Researcher: The target is spermine/spermidine acetyltransferase from Carnobacterium: MKTEIRRVTKENWREIVQLKVAKGQENFIESNAESLLEAVFEGEDWVPVGLYSENQLVGFAMYGCYDSTNRSIWLDRFMIGEANQSHGLGKLFLEKICQYLPTEYELKQILLSFYPENQNARKFYEAYGFITTTKVDENGEEIYYLDVSH

The starting binder is: GESAAERRRRELEARLRELAAKGEDSREFFRLLKELFRLDPDAAFARLDEAAQYPDFREQNEDRLEIARDLMEELRQ

Predicted complex (target, then binder):
């Protein structure tokens, strides 16, 4: 099973926009078009990537806002397309991203957030090892972290 | 009278024109374009298309302008 993380380019962004969020997640996850436009508006602060399994686009992620003082980075978006839901792809790609980011950045922590009502996200990230900071962001999303210093 | 939103729109449009004409500070241009897009999408399209007419700004930002326009169109719905 070959998995890859590929940068978003002129050649693949339209396909990424066509990925549909999982049923029941529509109110919790920004569309991929919104995420990509945010990356264009903010420039180098955000790195959008496609998630590929067997050379097929199956998901989307976006990370950035690296803080060199605190050695932290945000995993701001992470989704597996609805048509590709099954067989542990979420866990597999989350692991791949969390192993990749420390090779590209001097990191202590990976940060993310999700709405308190999104119990599937809570279960998913907690099972992987993310821990609550007990804080919420300006949108009311709970902030979690993963220690990746070792 | 003029609403706060109408005043902000005019302020954003004036600043976007200034930045595009100078051909400087693309980062500030796109940050303000984001705010204008949220406030008045039609005005944001107009300022984006106008900015592309300035040769120095266009040359520095050609891909970014094209991608922004396409994504803004996708989200206009």

Modeller: All structures and binding effects here are model predictions, not experimental findings.

Researcher: With the starting binder as the template, what happens to binding with K34R/F37A/E66I?

Modeller: It likely drops sharply, leaving no reliable pose. In the template, Lys34 pairs with the target's Glu38 and Glu42, Phe37 rests against its Leu37 and Phe41, and Glu66 pairs with its Lys10. Alanine removes a hydrophobic ring and isoleucine a charge, but the blame can't be divided.

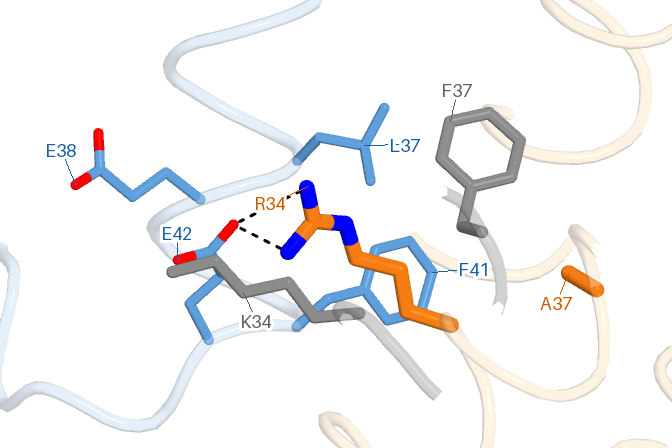
K34R and F37A near target Leu37, Glu38, Phe41 and Glu42, with old side chains gray, new ones orange and target residues blue. The close-ups each come from a single predicted structure, whose polar contacts are dashed; only those that persist from model to model count as bonds in the text.

Researcher: Any binding penalty from R38Q/E66R?

Modeller: Yes, a predicted penalty. Binder Arg38 only grazes the target, while Arg66 gives up the salt bridge to target Lys10, the likelier cost. A new bridge from binder Arg31 to target Glu42 apparently doesn't compensate.

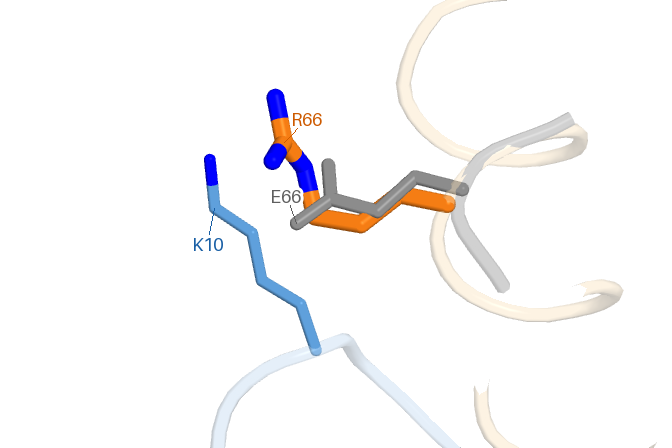
E66R beside target Lys10.

Researcher: Does the K34Q variant hold on more tightly?

Modeller: Seemingly not; its modelled grip loosens. Neutral glutamine still touches target Phe41 but loses the salt bridges to Glu38 and Glu42, suggesting that this acidic patch wants a positive charge.

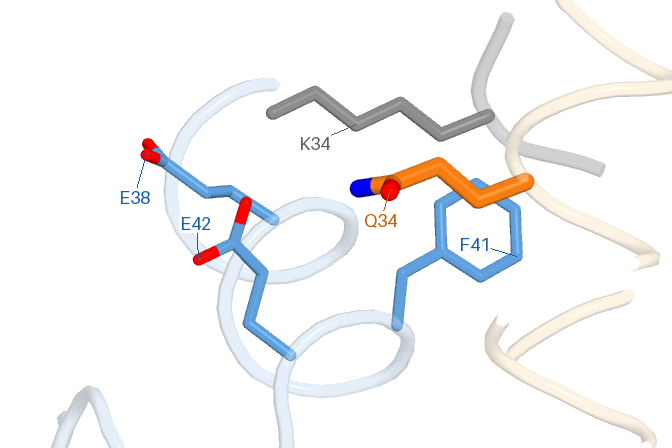
K34Q with target Glu38, Phe41 and Glu42.

Researcher: Would L33F/R64V be expected to raise or lower binding?

Modeller: Lower it greatly, most likely, and the placement becomes uncertain. The template's Leu33 lies against target Phe41, and its Arg64 hydrogen-bonds to the backbone of Val40 and Phe41. Valine's side chain can't make those bonds, and phenylalanine may also crowd its neighbours.

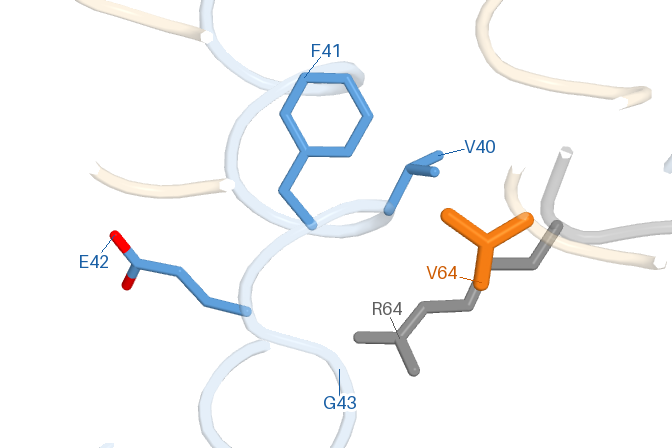
R64V near target Val40, Phe41, Glu42 and Gly43.

Researcher: Which way does affinity move with R64Q?

Modeller: Downward, in the prediction. Glutamine touches target Val40 and keeps that backbone hydrogen bond, but loses the one to Phe41. Arginine's reach and multiple donors probably suit the carbonyls at this end of the target helix.

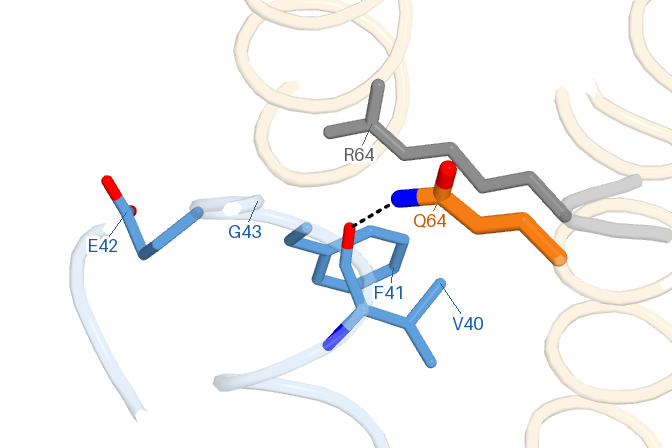
R64Q near target Val40, Phe41, Glu42 and Gly43.

Researcher: What happens to binding with K34Q/M72Y/E74Q?

Modeller: It likely falls steeply, with no dependable pose. K34Q is already unfavorable alone. The additional changes put a rigid ring where Met72 fits against target Leu37 and Phe41, and neutralize Glu74 beside target Val17. Either could deepen the loss.

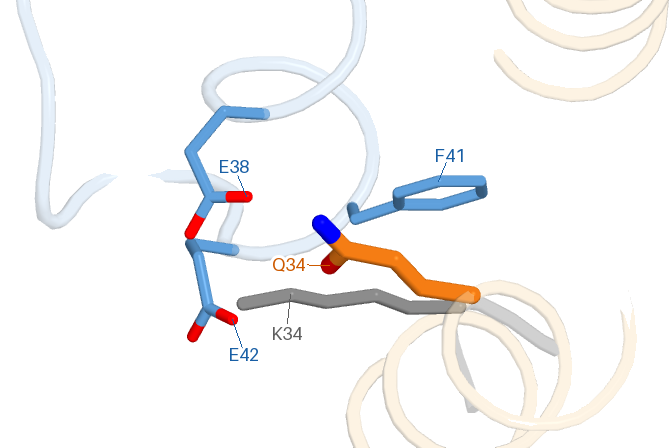
K34Q, overlaid on the template's pose, with target Glu38, Phe41 and Glu42.

Researcher: Any penalty from K34W?

Modeller: Yes, a heavy predicted penalty, and the binder finds no convincing position. Tryptophan can't replace lysine's salt bridges to target Glu38 and Glu42. It fares worse than glutamine, so its bulk probably adds trouble.

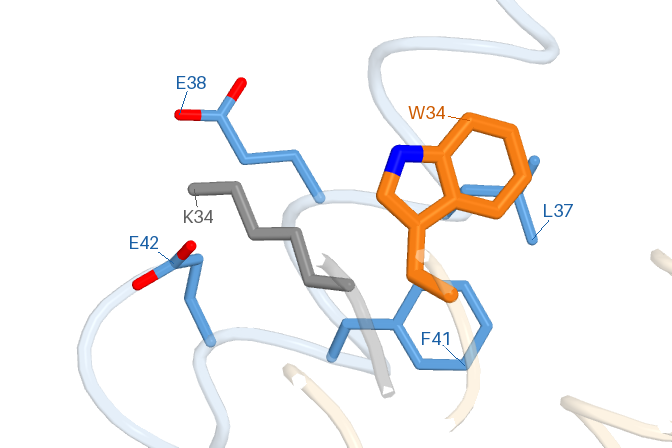
K34W among target Leu37, Glu38, Phe41 and Glu42.

Researcher: Does R31A/K34D/M72L give a tighter hold?

Modeller: Seemingly not; the predicted grip is far looser and the pose unresolved. Aspartate would face the target's Glu38 and Glu42, making repulsion plausible. The binder also loses Arg31, a marginal contact, and gains a branched side chain where Met72 meets target Leu37 and Phe41.

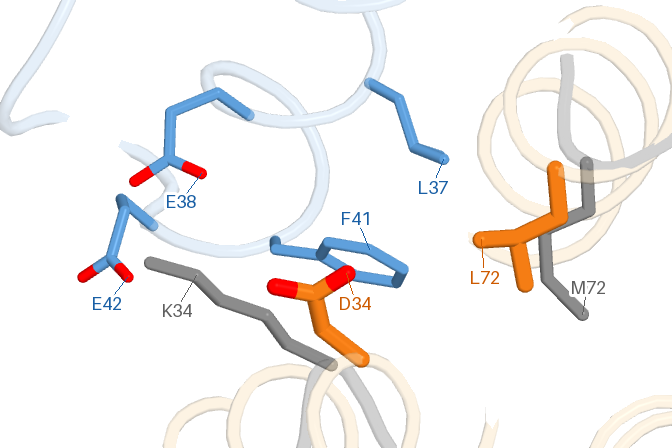
K34D and M72L, overlaid on the template's pose, with target Leu37, Glu38, Phe41 and Glu42.

Researcher: Would R31K/E66D/E74Q raise or lower binding?

Modeller: Neither; it likely stays about the same, so the template stands. Lys31 forms salt bridges with target Glu42 and Asp45, but the shorter Asp66 loses its bridge to target Lys10, and Gln74 only brushes target Val17 and its neighbours. Gains and losses may cancel.

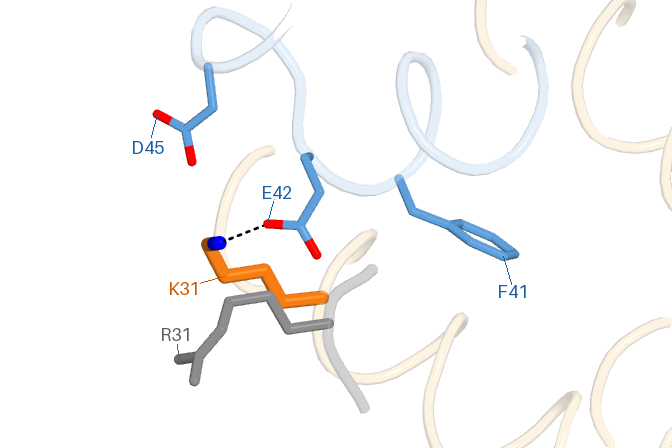
R31K with target Phe41, Glu42 and Asp45.

Researcher: Which way does affinity move with D56E/D70E?

Modeller: Upward, as computed, and this candidate becomes the template. Binder position 56 makes no lasting contact either way. Like the aspartate, Glu70 lies against target Trp13 and pairs with Arg14, and binder Ile67 now reaches Trp13 too. Glutamate's extra length and greater helix preference may help, though neither change is isolated.

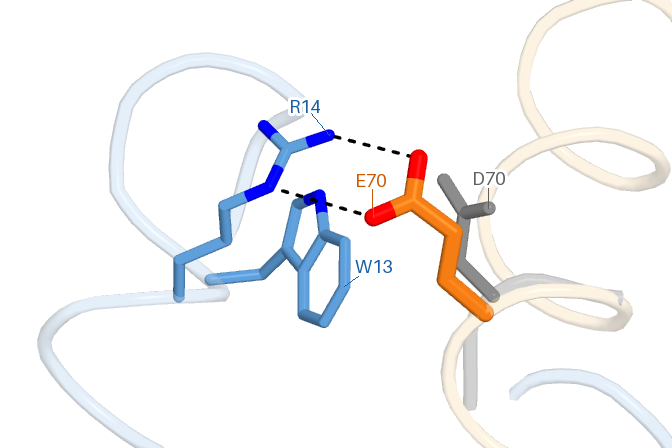
D70E beside target Trp13 and Arg14.

Researcher: What happens to binding with L75V?

Modeller: It likely rises substantially, making this the new template. Valine touches the same target residues as leucine: Ala33, Glu34 and Leu37. Meanwhile binder Ile67 gains contact with target Lys10, and binder Glu74 with Val17 and Ala33. The smaller side chain may let the binder's fourth helix settle more snugly.

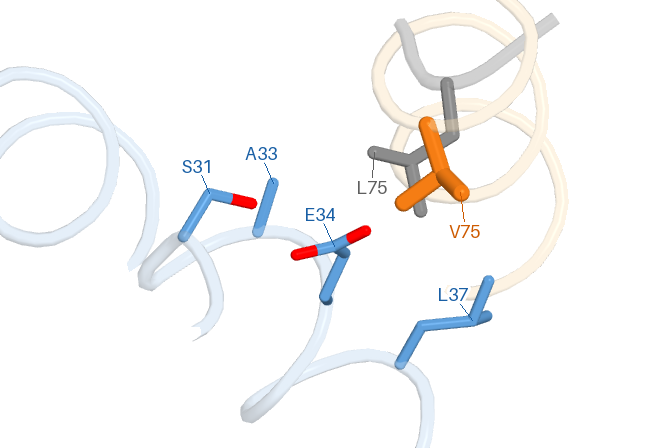
L75V with target Ser31, Ala33, Glu34 and Leu37.

Researcher: Any penalty from K34N?

Modeller: Yes, binding is predicted to weaken. Asparagine keeps contact with target Phe41 and hydrogen-bonds to Glu42, but that seems a poor substitute for lysine's salt bridges to Glu38 and Glu42.

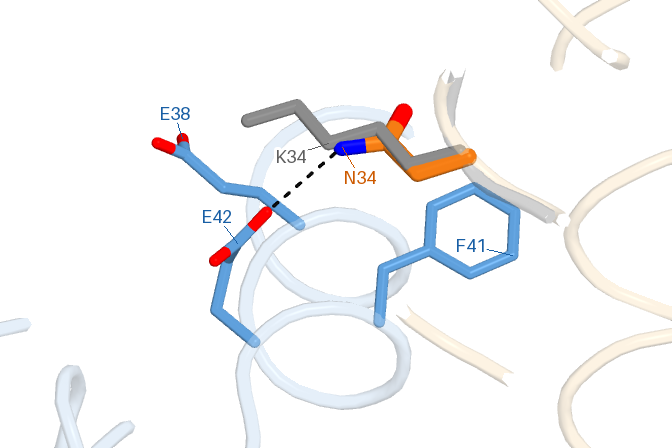
K34N with target Glu38, Phe41 and Glu42.

Researcher: Does the F30H/A68E/V75A variant hold on more tightly?

Modeller: Seemingly not; its modelled grip weakens drastically, without a trustworthy pose. Histidine makes the binder's contact with target Phe41 more polar, glutamate brings charge near target Leu37 and Val40, and alanine trims the side chain covering target Ala33 and Leu37. Each could undermine hydrophobic packing.

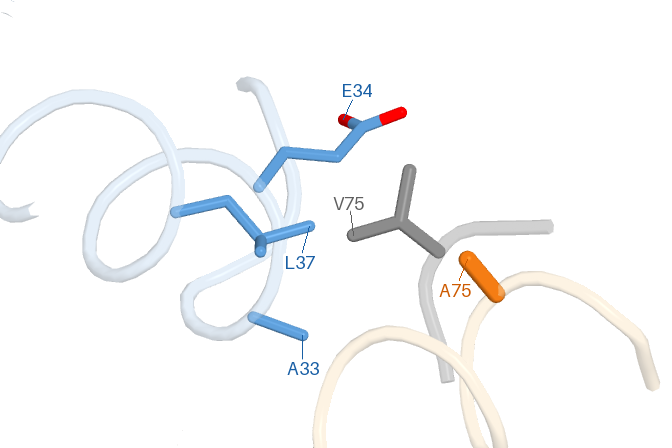
V75A near target Ala33, Glu34 and Leu37.

Researcher: Would L16Q/F45I/I67M raise or lower binding?

Modeller: Neither, most likely, and the template is kept. Binder positions 16 and 45 have no stable target contact. Met67 keeps target Trp13 and trades Lys10 for Val40, which binder Phe30 and Arg64 also press against. Binder Asp63 still touches Lys10 but loses its salt bridge, perhaps offsetting the added packing.

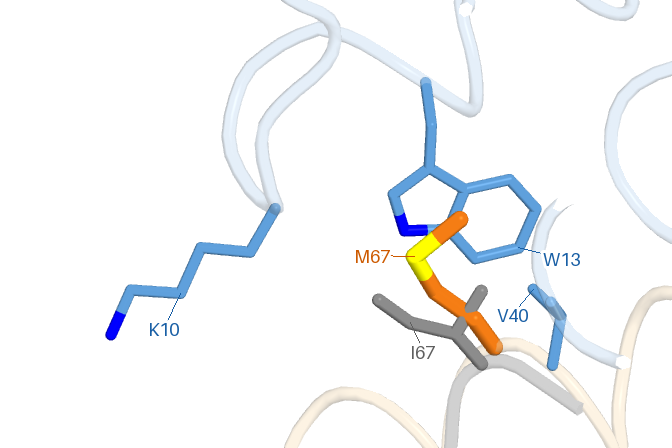
I67M with target Lys10, Trp13 and Val40.

Researcher: Which way does affinity move with F30M/E66R/E74Y?

Modeller: Far downward, by prediction. Met30 keeps target Phe41 and adds Val40, while Tyr74 keeps Val17 and swaps Ala33 for Trp13. Arg66 puts a positive charge close to target Arg14. That repulsion is a reasonable suspect, though the other changes may contribute.

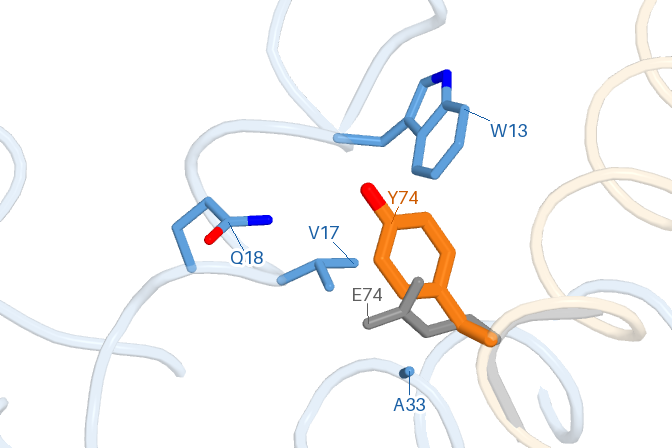
E74Y with target Trp13, Val17, Gln18 and Ala33.

Researcher: What happens to binding with A68S/L71F?

Modeller: It likely drops a long way. Ser68, like alanine, hardly reaches the target. Leu71 nestles among target Trp13, Ala33, Leu36 and Leu37, whereas phenylalanine trades Ala33 for Val40. Binder Phe37 also loses target Phe41, and binder Ile67 loses Trp13, suggesting that the ring may wedge the surfaces apart.

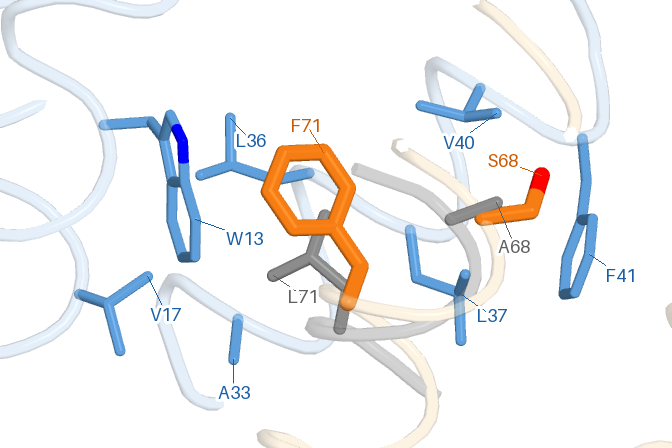
L71F and A68S near target Trp13, Ala33, Leu36, Leu37 and Val40.

Researcher: Any penalty from K34L/R64L/M72E?

Modeller: Yes, a severe predicted one, with no credible pose. The leucines can't supply Lys34's salt bridges to target Glu38 and Glu42 or Arg64's hydrogen bond to the target's Val40 backbone. Glu72 also brings charge to the hydrophobic patch of target Leu37 and Phe41.

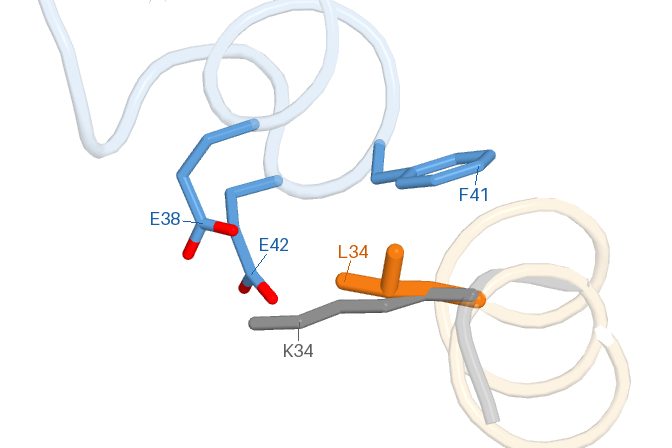
K34L, overlaid on the template's pose, with target Glu38, Phe41 and Glu42.

Researcher: Does E59S/I67M/E74I give a tighter hold?

Modeller: Seemingly yes; predicted binding improves, and this candidate becomes the template. Binder position 59 has no persistent contact. Met67 again spans target Trp13 and Val40, and binder Arg64 leans on Val40. Ile74 gives up target Val17 but offers Ala33 a nonpolar partner. I67M also appears in a neutral candidate, so the credit remains uncertain.

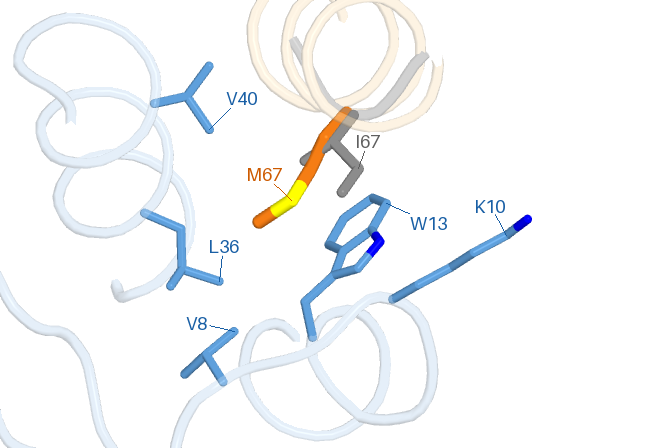
I67M with target Val8, Lys10, Trp13, Leu36 and Val40.

Researcher: Would E66D/A68D/V75H raise or lower binding?

Modeller: Lower it markedly, most likely. In this template Glu66 pairs with target Arg14, a bridge the shorter aspartate loses. Asp68 sets a charge against target Val40, His75 lets go of target Ala33, and binder Phe37 loses target Leu37. Both charge pairing and packing appear to suffer.

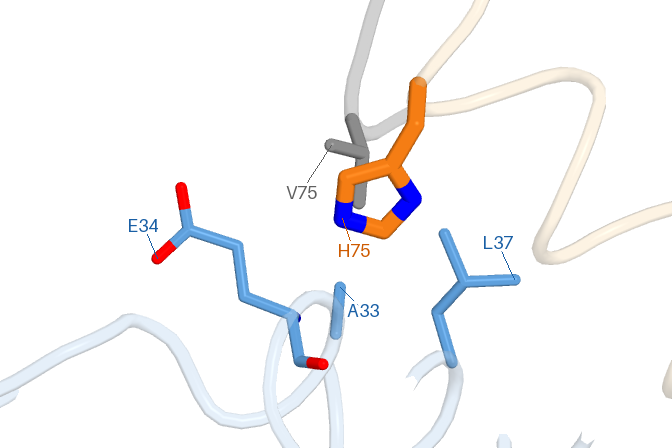
V75H near target Ala33, Glu34 and Leu37.

Researcher: Which design comes out best overall?

Modeller: The one carrying D56E/E59S/I67M/D70E/E74I/L75V, with a confidently modelled interface and far better predicted binding than the start: GESAAERRRRELEARLRELAAKGEDSREFFRLLKELFRLDPDAAFARLDEAAQYPEFRSQNEDRLEMARELMEIVRQ

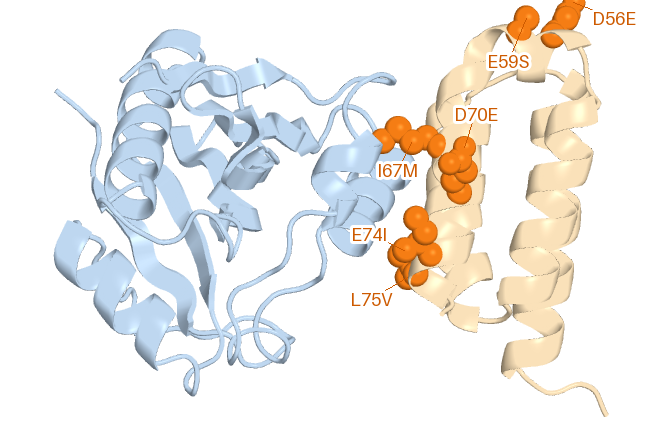
The final complex, with the target pale blue, the binder pale orange and side chains that differ from the start as orange spheres.

Researcher: What does this target want from a binder?

Modeller: The predictions favor a closely fitted hydrophobic centre. On the binder's second helix, Phe30, Leu33 and Phe37 gather around target Phe41. On its fourth, Met67, Leu71, Met72, Ile74 and Val75 cover target Trp13, Ala33, Leu36, Leu37, Val40 and Phe41. Valine in place of leucine at 75 is the clearest single gain.

Around that centre, they favor matched polar partners. Binder Lys34 pairs with target Glu38 and Glu42, and every lone replacement lowers predicted binding. Binder Arg64 bonds to the target's Val40 backbone, and Arg27 pairs with target Asp45. Binder Asp63, Glu66 and Glu70 meet the target's basic Lys10 and Arg14.

They argue against neutral or acidic residues at binder position 34 and against shortening Arg64. With less certainty, since these changes come in combinations, they also disfavor arginine at 66, a ring at 71, charge at 68 or 72, and alanine or histidine at 75.